Side-chain swaps in a minibinder for a GIY-YIG domain protein

The target is a bacterial GIY-YIG domain-containing protein.

Target sequence: MFQEPKKYKENGHFFFEPKNELEKVCTAPKDKDGVFKVLELRNGKIELVYIGFSNSGGLYNEIVNGLHFDKNPRNTGWTYQTIKDKTDALDVYWYVTDGKDNQKKEQVEMLKEFVEITGKLPKWNK

Starting minibinder: DAAKEIKAAIEEFNEGDKAIRAANDESLSEKELVEAKLEAYNKLYEKISSVLDKYADLKDDPEYKGLLDELAKVQDKIHERNKALFKKRSELNN

Computed backbone of the complex, before any changes:
């Protein structure tokens, strides 16, 4: 069961289908940094597949450009993963942090909690 | 024998789908109910996929093609049901 953290005063989410343009559906702020979680619907299952953060470029840019991985010129990170994995839909949750490297610390804490519960990293965190 | 198993999977979906759509557990929040329905459809999806995989070699056999096509359409129905439920879950988080 995926629960929203209560401690982040500024937060939101958006629904994404592969036919959408991420730029048009992403609700994350362009000028604030934080953490985000990606839930995937694929083959009837909901799975948390990625936990990320923005360091200095803002949540919108980090989410839209999907810079988790991949130097392939045609690829845009986890957007490429949705095509590769034939993802049915995503629900992306973002949370603003207060900007003193808290976003990286928060992302690591979220990863640790996920590993404690499931025994593995989210599949797009490798 | 294959035909019997394929027909049974289709009927299992028909009965399961009917039960899932009718399900109402007042002890669950609306979001928890949606999540429970998604899990129930996941079990049906896995069963359907298992039967499709088992008889994949028969997909071009005229005796079985119609039944396997029908089973694949059932799988498509689960996909659409789950997308609608996942979107509803997202809306409940607004």

Every structure and binding outcome described here is a computer prediction, not a measurement.

Trial 1 makes the swaps N82L/F86R in the binder's third helix, and predicted affinity falls sharply. In the starting design, Asn82 rests against the target's Gly44, while Phe86 sits in a largely hydrophobic patch that includes the target's Phe15, Leu39, Leu41, Ile46 and Ala89. The variant has no reliable bound position. Burying a charged arginine in that patch is a likely cause, though the swaps are not tested apart. The starting design remains the reference, the best design so far and the base for the next trial.

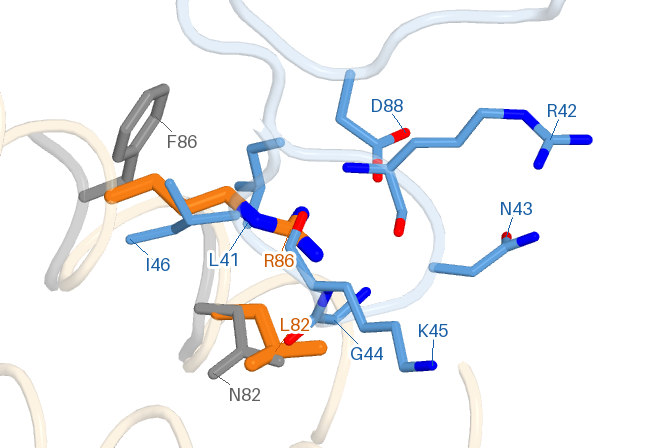
N82L/F86R laid onto the earlier pose, with old side chains in gray, new ones in orange and target residues, including Leu41, Gly44 and Ile46, in blue. These views use one predicted model apiece and draw its polar contacts as dashes; the description keeps to bonds found in a majority of the models.

Trial 2, L38V/F86I, sends computed binding far down. The binder's Leu38, on the second helix, leans on the target's Ile46, as does its Phe86. Both replacements are hydrophobic but smaller, and the model cannot place the variant with confidence. Being greasy may not be enough here without the right size and shape.

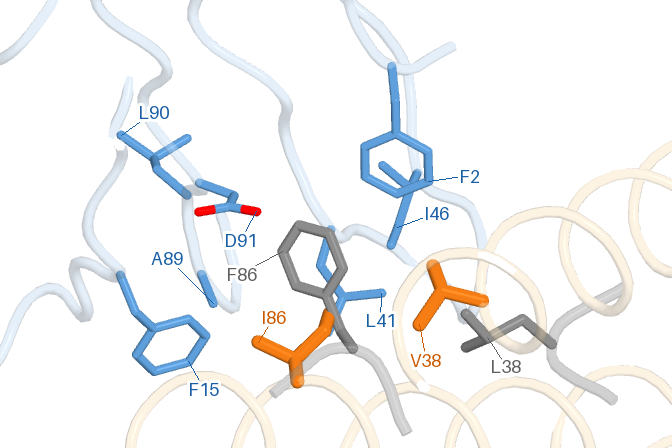
L38V/F86I near the target's Phe15, Leu41 and Ile46.

In trial 3, E46D/F86L has a negative predicted effect. Glu46, on the binder's second helix, only grazes the target's Lys45, so suspicion falls mainly on the lost aromatic ring at position 86. The drop is milder than the previous ones, perhaps because leucine mimics phenylalanine somewhat better, but the bound position is again uncertain. The reference stays.

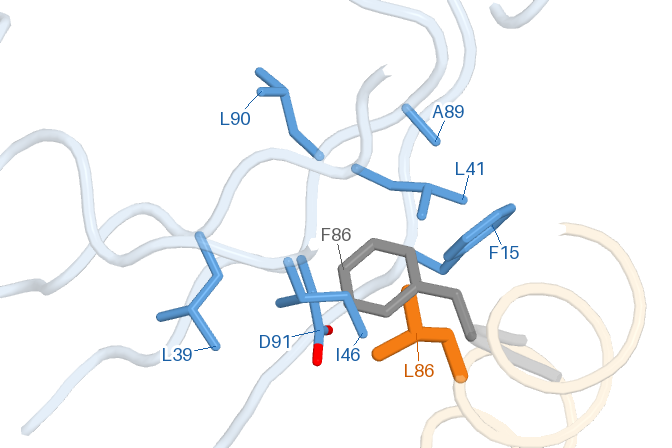
F86L among the target's Phe15, Leu39, Leu41 and Ile46.

Trial 4 is A72L, and predicted affinity holds about level. Neither alanine nor leucine makes lasting contact with the target from this part of the third helix, so the extra hydrophobic bulk presumably has nothing to engage. The swap is not kept.

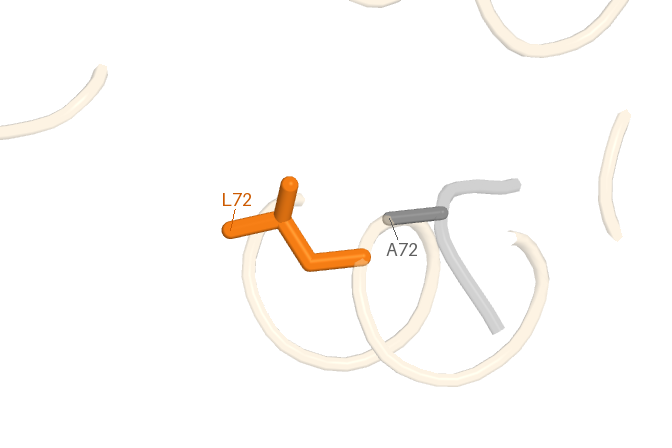
A72L, with no target residue close enough to draw.

With Y45F/H79T in trial 5, computed binding goes up. On the binder's second helix, Tyr45 hydrogen-bonds to the target's Asn43 and lies against it, whereas Phe45 keeps only the packing. On the third helix, the hydrogen bond from His79 to the target's Asp88 gives way to packing by Thr79. Hydrogen bonds must compete with water, so these may have been worth little, though neither swap can be credited alone. This variant becomes the reference.

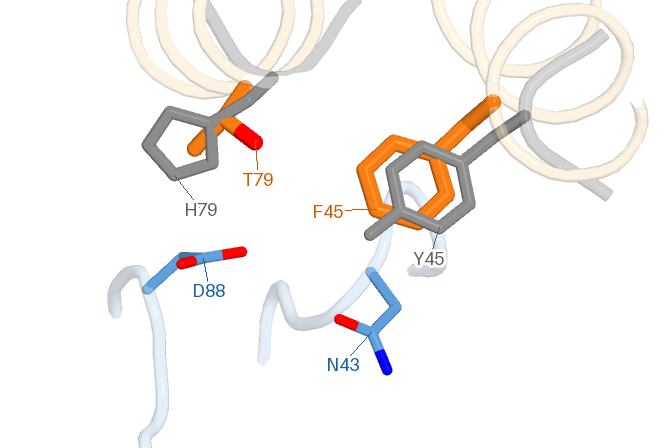
Y45F/H79T beside the target's Asn43 and Asp88.

Trial 6 tries K83V/F86I, and the predicted effect is strongly negative. In the reference, Lys83 on the third helix forms a salt bridge with the target's Glu17 and touches its Asp88. The variant has no dependable pose to inspect. Either swap could be responsible, but F86I is shared with the steep loss in trial 2.

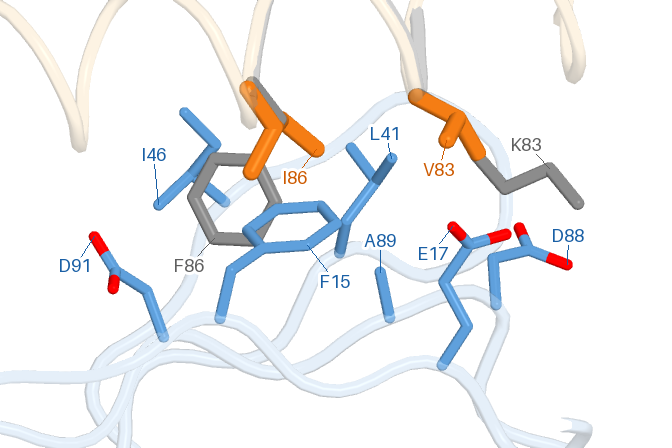
K83V/F86I laid onto the earlier pose, near the target's Phe15, Glu17, Leu41 and Asp88.

Trial 7 brings R89G/S90T, and predicted affinity falls steeply. Near the end of the third helix, Arg89 only skims the target, while Ser90 hydrogen-bonds to the target's His13 and Asp91. No convincing complex emerges after the swaps. Glycine could loosen the helix, and threonine could crowd the serine's polar partners, but this trial cannot separate the two.

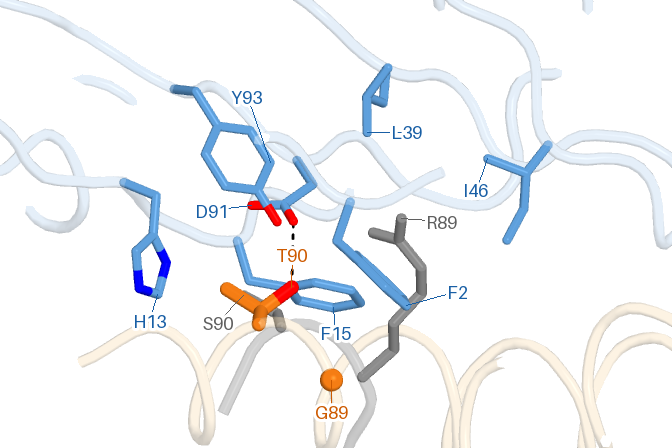
R89G/S90T with the target's His13, Phe15, Asp91 and Tyr93.

In trial 8, N42Q/K83H leaves computed binding about where it was. Asn42, on the second helix, touches the target's Gly44 and Lys45, and Gln42 keeps only the latter. His83 trades the salt bridge with the target's Glu17 for a hydrogen bond and nestles against that residue and Leu41. Meanwhile the binder's Lys87 picks up a salt bridge to Glu17. Gains and losses may simply cancel, and the reference is unchanged.

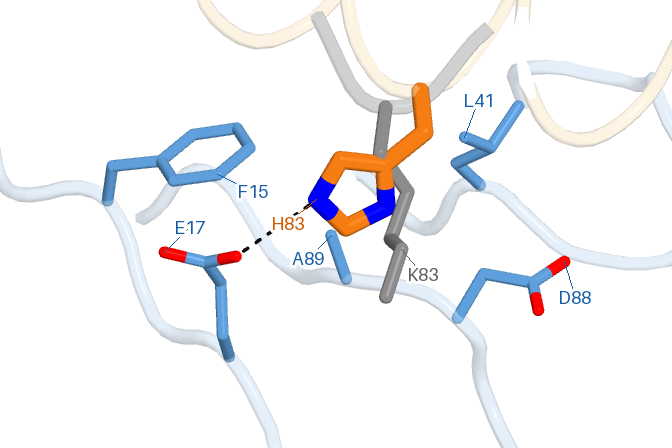
K83H near the target's Glu17, Leu41 and Asp88.

Trial 9 tests K83V alone, and predicted affinity rises. Valine gives up the salt bridge and instead fits against the target's Phe15, Glu17 and Leu41, while the binder's Asn42 loses touch with the target's Lys45. Extending the hydrophobic contact around the binder's Phe86 seems worth more than the charge pair. The result also points to F86I as the trouble in trial 6. Val83 joins the reference.

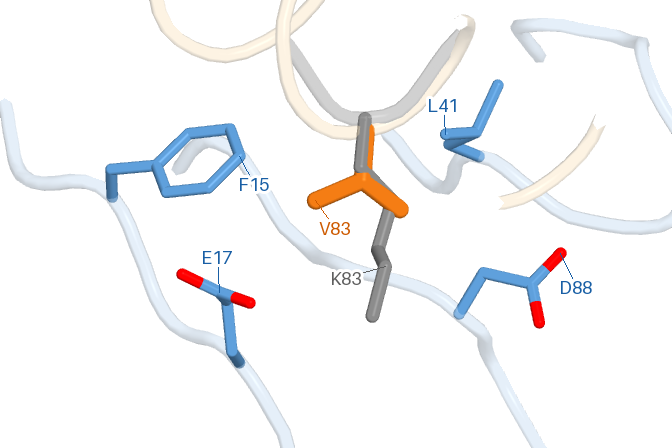
K83V with the target's Phe15, Glu17, Leu41 and Asp88.

For trial 10, the swaps are K87I/N93E, and computed binding goes down a long way. The binder's Lys87 lies against the target's Phe15, and its Asn93, at the tip of the third helix, touches and hydrogen-bonds to the target's Tyr93. The variant cannot be placed reliably. Removing a positive charge and adding a negative one may suit a surface bearing Glu17 and Asp91 poorly, but the contacts do not settle the cause.

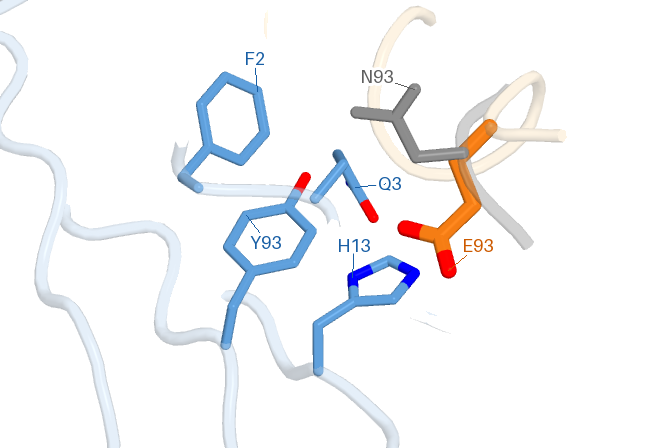
N93E laid onto the earlier pose, near the target's Phe2, His13 and Tyr93.

Trial 11, F45W, has an essentially neutral predicted effect. The binder's Phe45 covers Asn43 and Gly44 in a target loop. Tryptophan keeps only Asn43, while the binder's Leu38 regains contact with the target's Ile46. The larger ring appears to offer no net advantage, so Phe45 stays.

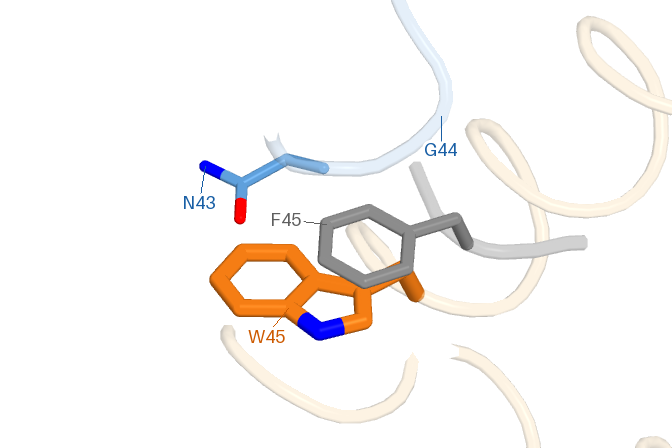
F45W beside the target's Asn43 and Gly44.

Trial 12 isolates S90T, and predicted affinity falls heavily. The reference's Ser90 hydrogen-bonds to the target's His13 and Asp91 while touching its Phe15, but with threonine the model finds no trustworthy pose. Since the hydroxyl is retained, the added methyl group probably does not fit or turns it away from its partners. This swap could by itself account for trial 7.

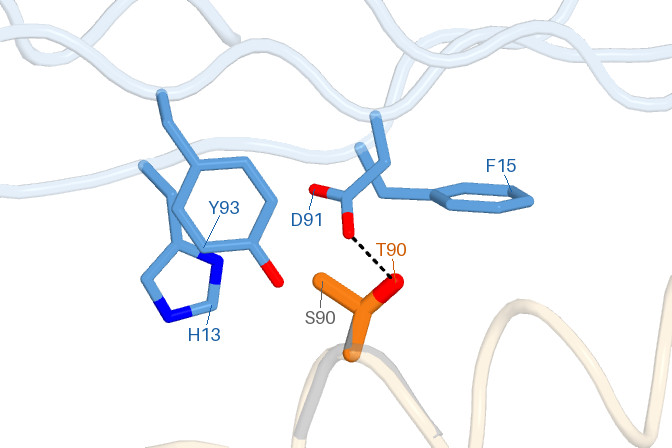
S90T among the target's His13, Phe15, Asp91 and Tyr93.

S90N follows in trial 13, with a strongly negative predicted effect. Asparagine can both donate and accept hydrogen bonds, yet the binder again lacks a well-defined position. Together with the threonine result, this suggests that the space by the target's His13 and Asp91 calls for a very small polar side chain. The reference keeps Ser90.

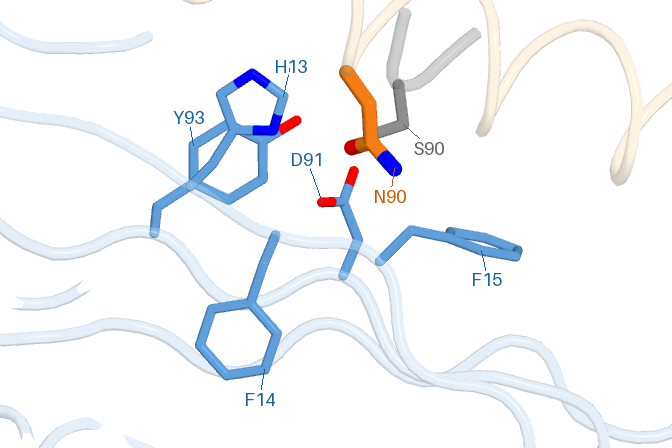
S90N near the target's His13, Phe14, Phe15 and Asp91.

Trial 14 combines N42Q/F86I, and computed binding drops sharply. The reference's Asn42 touches the target's Gly44 and its Phe86 fills the hydrophobic patch, while the variant's contacts are too uncertain to read. N42Q was tolerated in trial 8, whereas every variant carrying F86I has fared badly. A branched isoleucine probably cannot cover the surface that the flat ring does.

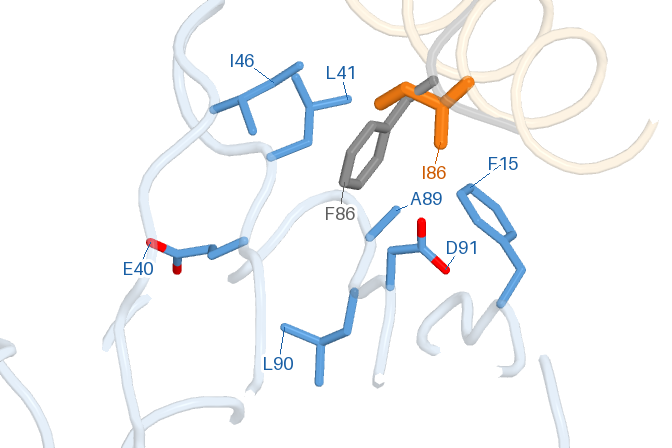
F86I laid onto the earlier pose, among the target's Phe15, Leu41, Ile46 and Ala89.

In trial 15, N42E/N82M makes predicted affinity rise by a large margin. The reference's Asn82 touches the target's Leu41, and Met82 spans both Leu41 and Gly44. Glu42 only brushes the target's Gly44, Lys45 and Ile46, where Asn42 sat against Gly44. Elsewhere, the binder's Leu38 gains contact with the target's Ile46, and its Val83 with the target's Asp88. The binder's Glu46 loses a salt bridge to the target's Lys45, and its Phe86 no longer touches the target's Glu40. A flexible, nonpolar methionine plausibly fills out the edge of the hydrophobic patch, but neither swap is tested alone. Both enter the reference.

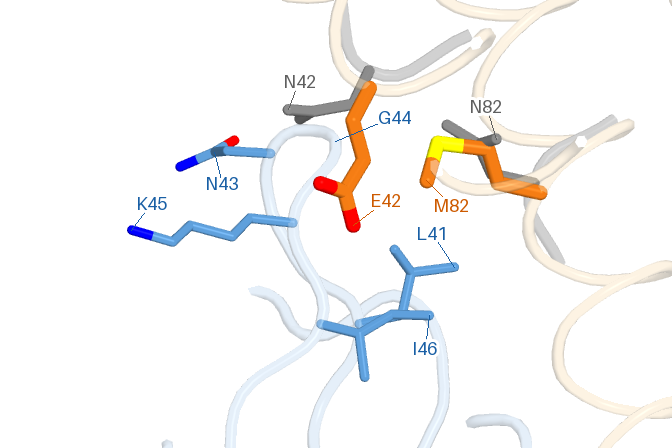
N42E/N82M with the target's Leu41, Gly44, Lys45 and Ile46.

Trial 16 makes the swap K73E, and computed binding is about the same. Neither lysine nor glutamate holds a contact with the target from this third-helix position, which probably explains why even a charge reversal matters so little. The swap is not kept.

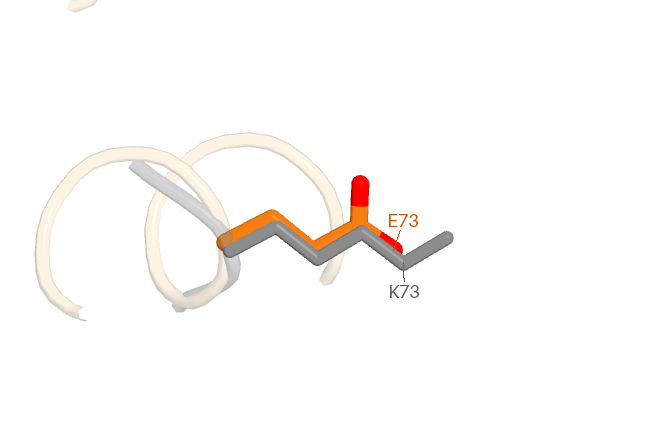
K73E, with no target residue near enough to show.

The best design overall comes from trial 15 and carries N42E/Y45F/H79T/N82M/K83V. Its predicted affinity is far above that of the start, and its interface is modelled with confidence.

Final sequence: DAAKEIKAAIEEFNEGDKAIRAANDESLSEKELVEAKLEAYEKLFEKISSVLDKYADLKDDPEYKGLLDELAKVQDKITERMVALFKKRSELNN

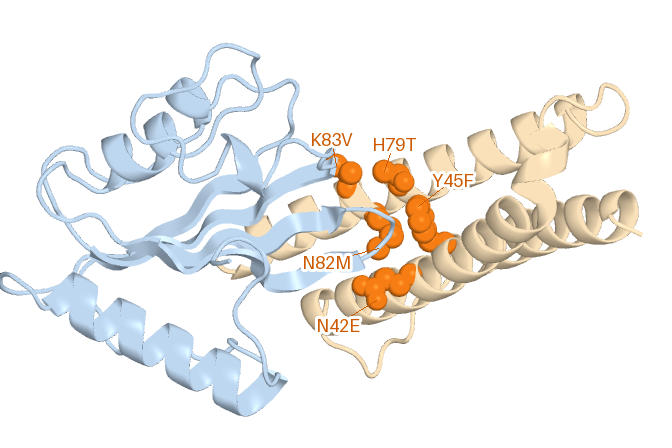
The whole final complex, with the target in pale blue, the binder in pale orange and side chains that differ from the start as orange spheres.

Against this target, the predictions favor a hydrophobic center on the binder's third helix. Phe86 covers the strand surface around the target's Phe15, Leu39, Leu41 and Ile46, with a compact valine at 83 and a methionine at 82 beside it. Around them, the binder's Leu38 meets the target's Ile46, Phe45 lies on the target's Asn43 and Gly44, and Thr79 rests on the target's Asp88. Of the retained swaps, only K83V is shown to help alone, while Phe45 comes paired with Thr79, and Met82 with Glu42.

Toward the binder's end, the predictions favor precise polar contacts: a small serine at 90 for the target's His13 and Asp91, Asn93 for its Tyr93 and Asn94 for its His13, with Lys87 kept against its Phe15. They argue against replacing the ring at 86 with an aliphatic or charged side chain, enlarging Ser90, or introducing K87I/N93E, and they show no gain from the swaps at 72 and 73, away from the interface. Elsewhere, a salt bridge or hydrogen bond can be worth giving up where close packing takes its place.